# Fitting a Minibinder to a Bacteroidales RNA-Binding Protein

The site on this RNA-binding protein from Bacteroidales poses a problem of mixed chemistry. Isoleucines and prolines lie among acidic and basic side chains and exposed backbone, so a partner must cover nonpolar surface while compensating the polar groups it removes from water.

Target sequence: MELHIIDRIAIPSILPAENSFMDYNLKRSIIKKVGINKEDVEKYNIKEDAENKRTTWDINADRENPHVVDFTEQELAYLKSACEKLSDTPAPDYLWDTVEKIYAAAQATA

Starting 80-residue minibinder: SPRISLSEAARIIVSRLAPSLPPFLMPYFERQIKEIEKSESNRVEVDADEIDDDLLEELLEEAKDEPYFLIEYVMRRFLQ

Co-folded model of the target and the binder:
């Protein structure tokens, strides 16, 4: 599964803040796979404009260097469940692009 | 001493630790805090004087290697 910076920002943001112990372990595993680390900040020149609530990054570096991850069936089910809780909530279109990637991955493993 | 909600405590802690945390995570923490504001966990009252330099140092040490989980560490300290 190929993730761009926008997907790697979006995925942690849809996961619940409060989880059972088993779901917390899935959340931790997912964040280990998709989370942005200090090396990524330098590699993609990730910047935060707190006044305008915007994150920016090097679009060419992002396009040329997608982040490849493999989720387990349990992780995909947890991600799919988080996405389903959002389906009736208004959100920016880029979030739905990320959601569609998750649904496609979850369907391919079923 | 003033008593504050769990979400207000988390907001103070994030603000105090912000110079030591990755800047791109600030919107992520804000979203988690807003979720807590709507949660039953937010009925818990925190003594604002418990947010001292020792607590901040302990939380930063726990979060340095896993900064995405700062809010979970805050909740653990005040919920048990």

All structures and binding outcomes here are computed predictions, and none comes from an experiment. Each design applies several edits to the running best, initially the starting minibinder.

## Design 1: F to Y at position 24, K to Q at 34, L to Q at 79

These edits likely make a better binder. Binder Y24, on helix 2, keeps the ring's contacts with target I36 and V41 and adds a hydrogen bond to the I36 backbone. Binder Q34 makes no lasting contact, and Q79 only grazes target E18. The new hydroxyl is the plausible cause, though it is not tested alone. All three edits carry forward.

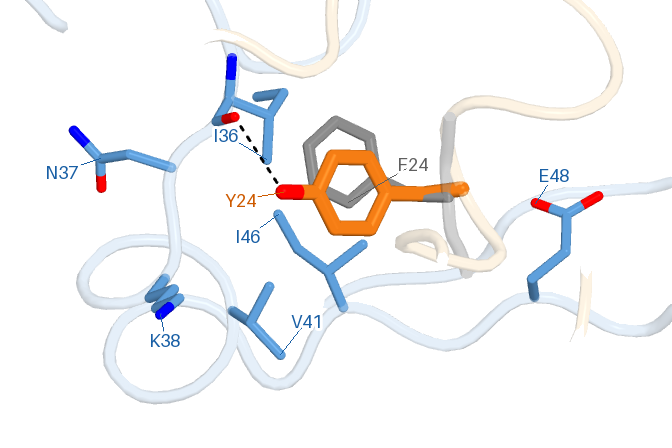
F to Y at position 24 near target I36, V41 and E48, with the old side chain gray, the new orange and target residues blue. Each close-up shows one of several predicted models, with close polar atoms joined by dashes; only those that persist from model to model count as bonds in the text.

## Design 2: Y to M at position 24, E to F at 35, S to Y at 41, M to F at 75

Predicted affinity falls sharply, and the binder cannot be placed reliably. Methionine cannot reproduce the tyrosine's hydrogen bond to target I36, while bulky rings replace the polar residues that bond to target A17 and E18. These losses may compound one another.

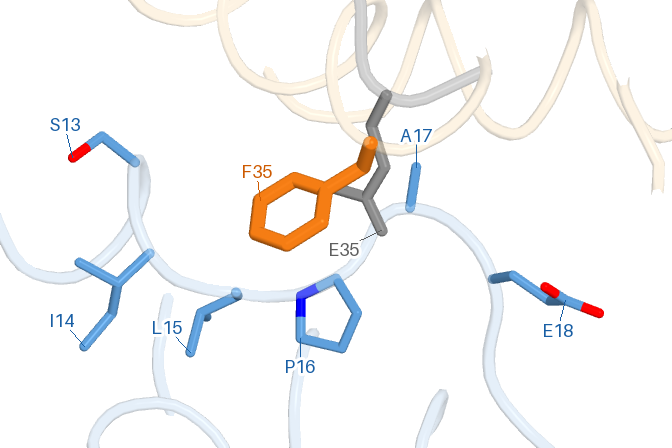
E to F at position 35, near target P16, A17 and E18.

## Design 3: V to I at position 14, P to F at 23, M to L at 75

The prediction is weaker binding than the running best. Binder F23 makes a backbone hydrogen bond to target E48 and lies against K53 and R54. However, binder L75 loses target E18, and binder F69 loses target Y24 and K27, which may outweigh the gains. Position 14 stays outside the interface.

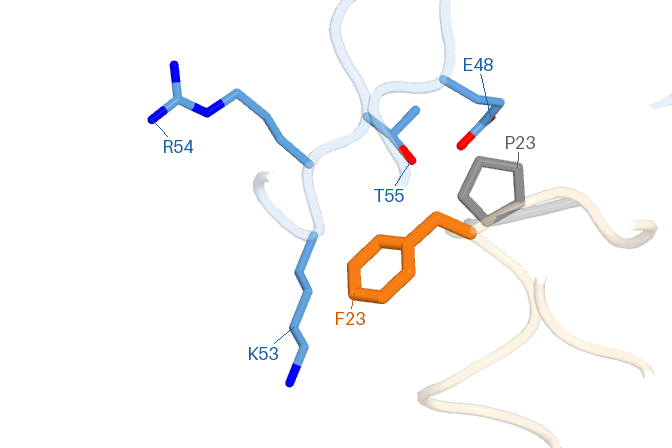
P to F at position 23 near target E48, K53 and R54, with the old binder laid onto the new pose.

## Design 4: P to Q at position 23, Y to A at 28, E to L at 45

This variant's modelled hold on the target is stronger. Binder Q23 touches target E48 and A50 and forms a backbone hydrogen bond to E48, plausibly using the amide hydrogen that proline lacks. The smaller A28 still meets target P12 and S13, while L45 makes no steady contact.

The pose shifts, and binder Y24 gains target I9 and T55, including a backbone hydrogen bond to T55. Less bulk at position 28 may permit this seating, but the edits share the credit and all carry forward.

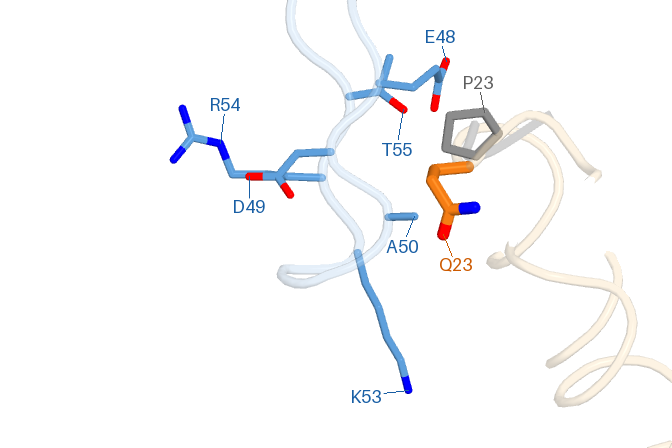
P to Q at position 23 near target E48, A50 and T55, with the old binder laid onto the new pose.

## Design 5: A to E at position 28, E to D at 66, F to D at 69

The result is likely a far poorer binder, with no dependable pose. In the running best, the binder's loop residue F69 covers target Y24, K27, R28 and I31, and E66 pairs with target R28. Aspartate lacks the ring's surface and the glutamate's reach, and a charge at 28 probably suits target P12 poorly.

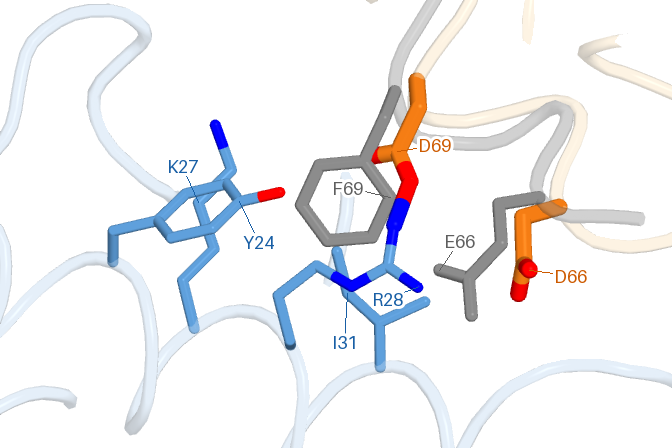
F to D at position 69 and E to D at 66, near target Y24, K27, R28 and I31.

## Design 6: S to Y at position 20, R to F at 31, E to D at 72

Affinity is expected to drop steeply. Binder F31 adds contact with target I14 and L15 but gives up arginine's hydrogen bond to the S13 backbone, and binder E35 disengages from target P16 and A17. The added nonpolar contact apparently fails to compensate. Binder D72 retains the salt bridge to target K27, and position 20 stays clear.

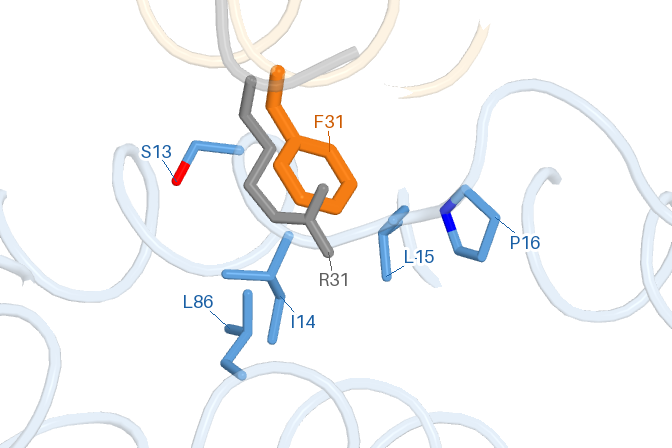
R to F at position 31, near target S13, I14, L15 and L86.

## Design 7: Y to F at position 24, R to I at 31, M to V at 75

Computed binding is greatly weakened. Binder F24 and I31 keep much of the earlier packing but lose hydrogen bonds to the backbones of target I36 and S13, respectively. The shorter V75 scarcely reaches target E18, and binder E35 trades target P16 and A17 for L86 and T89. Packing alone seems insufficient here.

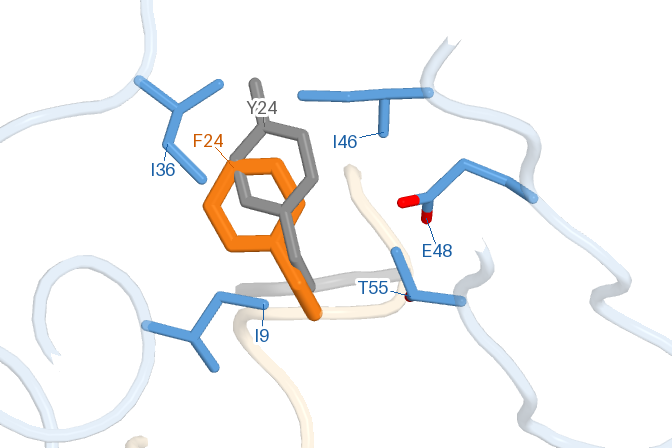
Y to F at position 24, near target I9, I36 and T55.

## Design 8: P to I at position 22, Y to F at 24, E to W at 72

The predicted grip is much weaker, and no clear binding geometry emerges. The edits remove both the hydroxyl that bonds to target I36 and the charge that pairs with target K27. These losses probably matter more than the glancing contact of binder P22 with target E48, although proline may also shape its loop.

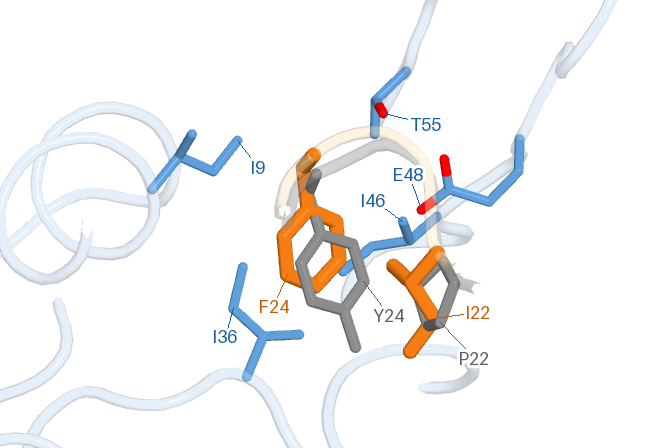
Y to F at position 24 and P to I at 22, near target I9, I36 and E48.

## Design 9: Q to T at position 23, Y to D at 24, E to Y at 72

This is likely a much poorer binder than the running best. Its placement is uncertain, so any explanation rests on the old contacts. Binder D24 would bring a charge to target I9 and I36, where shedding water is costly, and Y72 cannot form the salt bridge to target K27.

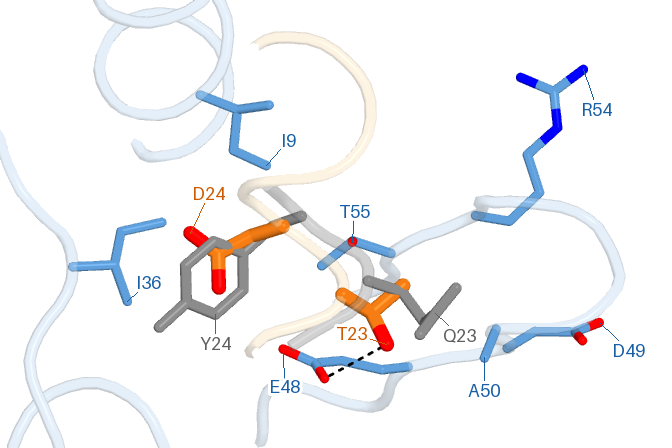
Q to T at position 23 and Y to D at 24, near target I9, I36, E48 and A50.

## Design 10: S to R at position 5, E to D at 35, D to S at 49, D to K at 65

Predicted affinity increases. Of the edited positions, only 35 steadily touches the target. Glutamate there bonds to the backbone of target A17 and E18 but brings its charge close to the acidic E18 side chain. Aspartate, one methylene shorter, keeps the A17 bond without that close approach.

Reduced repulsion is a reasonable inference, although the other edits also make the binder more positive. The gain comes despite binder A28 losing contact with target S13 and binder R31 losing its hydrogen bond there. All four edits carry forward.

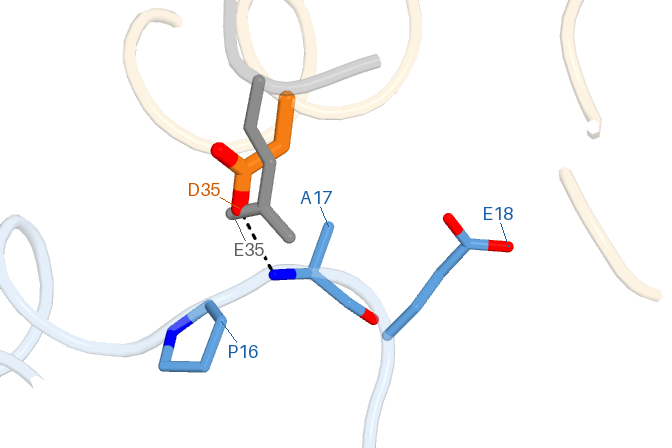
E to D at position 35, near target P16, A17 and E18.

## Design 11: Q to I at position 23, E to W at 72, R to I at 76

Binding is predicted to weaken. Binder I23 preserves the backbone bond to target E48, and I76 gives up only a faint contact. On helix 4, W72 rests against target Y24 in place of the salt bridge to K27, probably an unfavorable exchange.

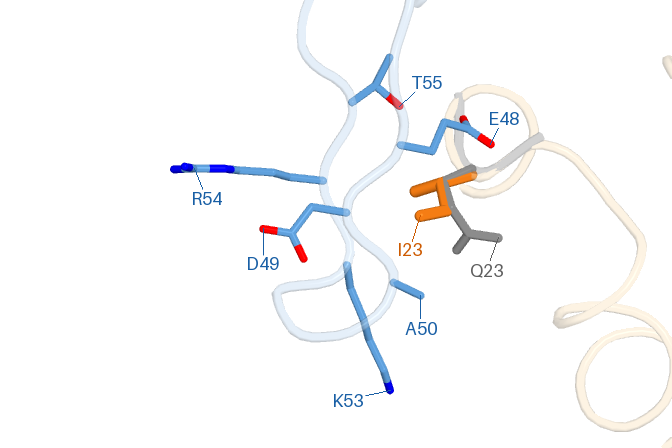
Q to I at position 23, near target E48, K53 and R54.

## Design 12: Q to F at position 23, R to F at 31, K to E at 65, E to D at 72

The variant's computed hold is looser. Binder F23 keeps its bond to target E48, F31 spreads onto target I14 and L15, and D72 still pairs with target K27. The contacts do not explain the decline, though the loss of positive charge at 31 and at the noncontacting position 65 may contribute.

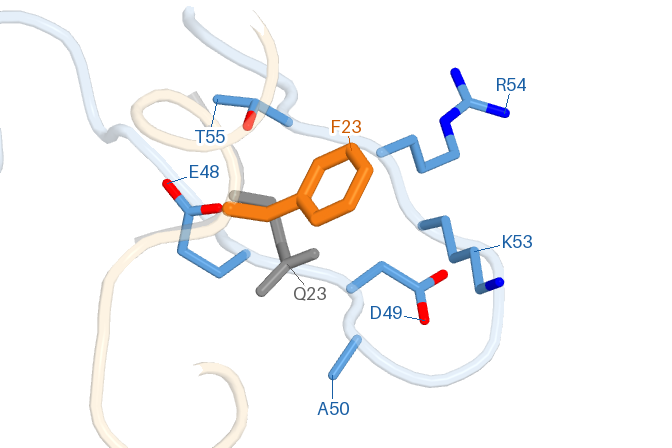
Q to F at position 23, near target E48, K53 and R54.

## Design 13: Q to K at position 23, Y to F at 24, S to D at 41, E to Y at 66

A far poorer binder is expected, with no trustworthy pose. Judged from the old geometry, binder K23 would approach target K53 and binder D41 would face target E18, both like-charge pairings. The hydroxyl at 24 and the salt bridge from 66 to target R28 also disappear.

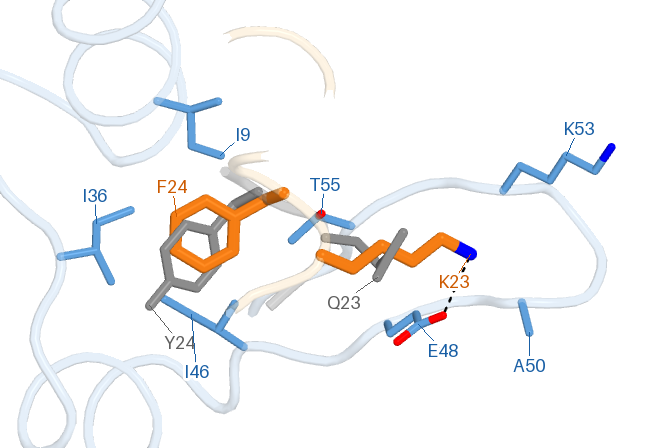
Y to F at position 24 and Q to K at 23, near target I36, E48 and K53.

## Design 14: P to K at position 22, Y to K at 24, E to Y at 66, F to W at 69

Modelled affinity decreases greatly, and the binder's position is unresolved. Lysine at 24 puts a flexible, charged chain where a ring meets target I9, I36 and I46. Binder Y66 cannot pair by charge with target R28, and W69 may be too large for the phenylalanine's seat.

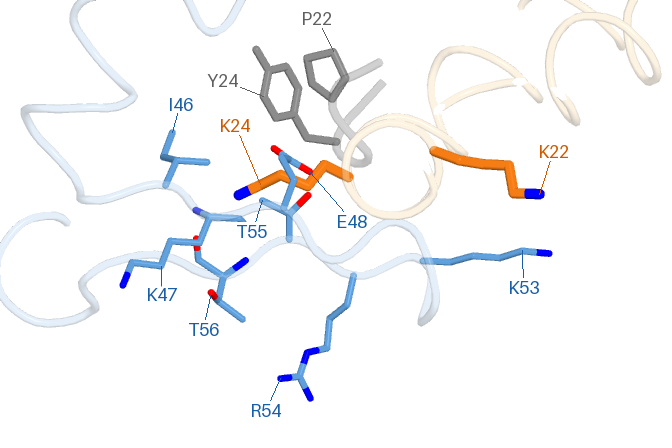
Y to K at position 24 and P to K at 22 near target I46, E48 and T55, with the variant laid onto the earlier design's pose.

## Design 15: S to E at position 15, V to T at 44, Y to R at 73

Predicted binding is essentially unchanged. None of these residues steadily contacts the target before or after editing. Elsewhere, binder D35 loses target A17, while binder E72 gains it and A28 regains target S13, changes that may balance. The running best stays as it is.

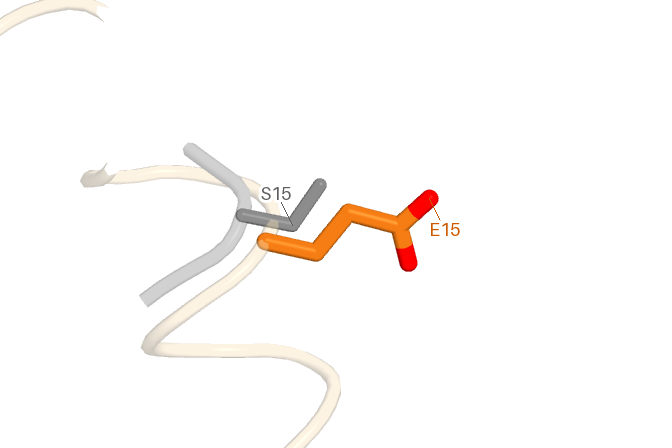
S to E at position 15, with no target residue close enough to be drawn.

## Design 16: D to E at position 35, S to A at 39, E to M at 72

The binder's expected hold is weaker. Its E35 recovers contacts with the target loop but again brings like charge near target E18. Binder A39 lacks the hydroxyl that bonds to E18, and M72 trades the salt bridge with target K27 for contact with target Y24. Each could contribute.

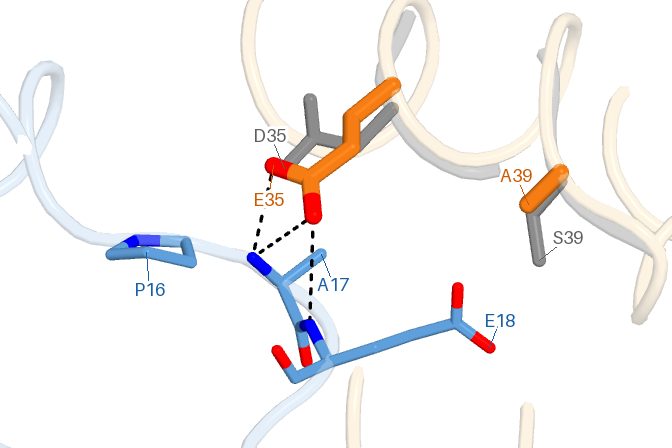
D to E at position 35 and S to A at 39, near target P16, A17 and E18.

## Design 17: Q to M at position 23, Y to S at 24, R to E at 31, E to L at 66

These edits likely give a much poorer binder, and no convincing complex forms in the model. Serine offers a hydroxyl at 24 but probably cannot fill the space among the target's isoleucines. The charge beside target S13 and L86 is also reversed, and target R28 loses its acidic partner.

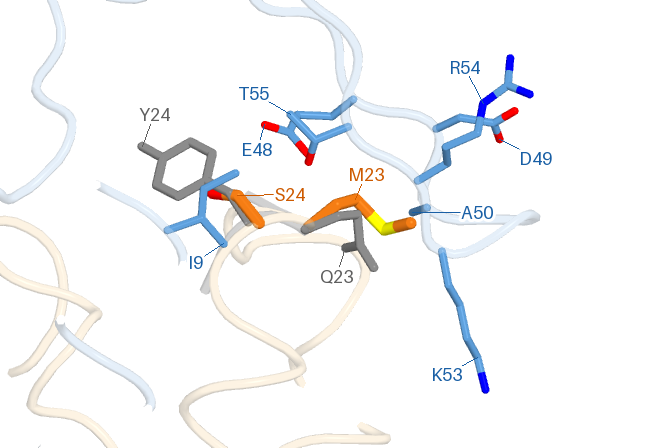
Q to M at position 23 and Y to S at 24 near target I9, E48 and T55, with the variant laid onto the earlier design's pose.

## Design 18: Y to L at position 24, P to V at 27, R to K at 31

Affinity is predicted to fall substantially. Binder L24 retains target I9, I36 and T55 but misses I46 and E48, suggesting that tyrosine's reach matters. Binder K31 keeps its charge yet loses target L86, and D35 releases target A17. Position 27 remains marginal.

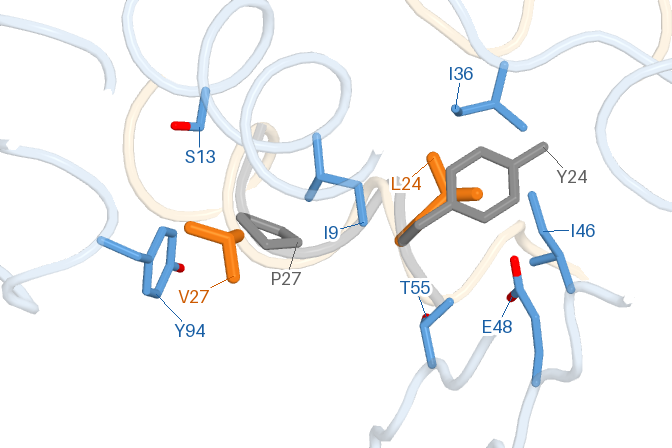
Y to L at position 24 and P to V at 27, near target I9, S13, I36 and I46.

## Design 19: Y to F at position 24, A to Y at 28, Q to E at 32, D to H at 35

The prediction is much weaker binding. Binder F24 loses target I9, I46 and T55, while the bulky Y28 only brushes the target and may obstruct the earlier seating. Binder H35 touches target A17 without a hydrogen bond. A new salt bridge from binder E32 to target K27 apparently cannot compensate.

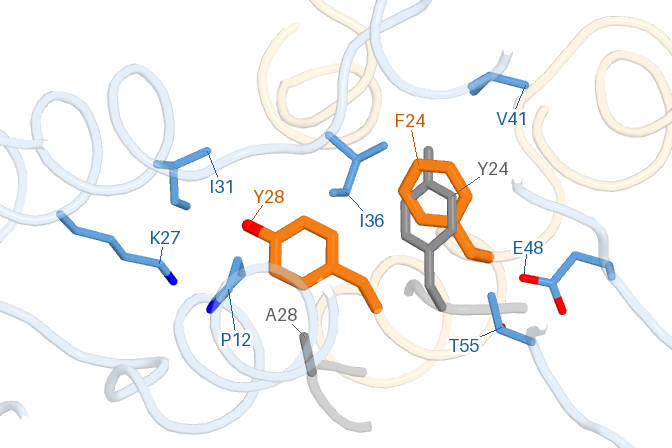
Y to F at position 24 and A to Y at 28, near target P12, K27, I36 and E48.

## The final design and what the target wants

Design 10 is the overall best, combining its own edits with those of designs 1 and 4. It is predicted to bind far better than the start, with a confidently modelled interface.

Final sequence: SPRIRLSEAARIIVSRLAPSLPQYLMPAFERQIQDIEKSESNRVLVDASEIDDDLLEELLEEAKKEPYFLIEYVMRRFQQ

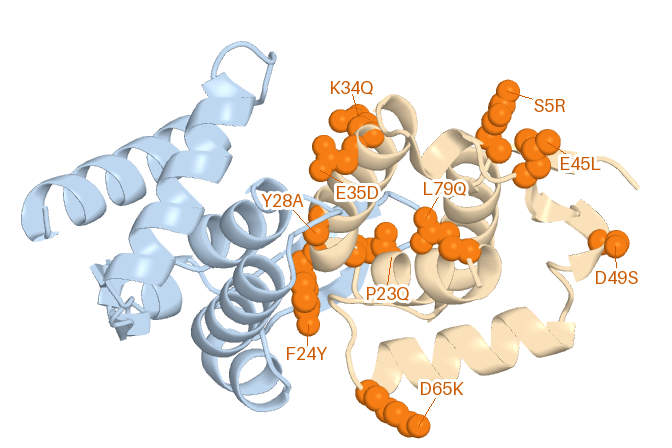
The final complex, with the target pale blue, the binder pale orange and side chains that differ from the start as orange spheres.

The predictions favor tyrosine at binder position 24, set against target I9, I36, I46, E48 and T55. Every design that replaces it fares far worse, though always alongside other edits. Its hydrogen bond to I36 is absent from the final model, so that bond may not be the whole explanation. Along the same helix, the favored combination is glutamine at 23 with its backbone bonded to target E48, a small residue at 28, arginine at 31 against target S13 and L86, and glutamine at 32 and a short aspartate at 35 beside target A17.

Elsewhere, the favored binder keeps serines at 39 and 41 and methionine at 75 around target E18, aromatic rings at 68 and 69 over target I31, and glutamates at 66 and 72 paired with target R28 and K27. Position 68 is never varied, so its role rests on contacts alone. The predictions disfavor designs that put charge among the target's isoleucines, bring like charges together, or trade salt bridges and hydrogen bonds for nonpolar bulk.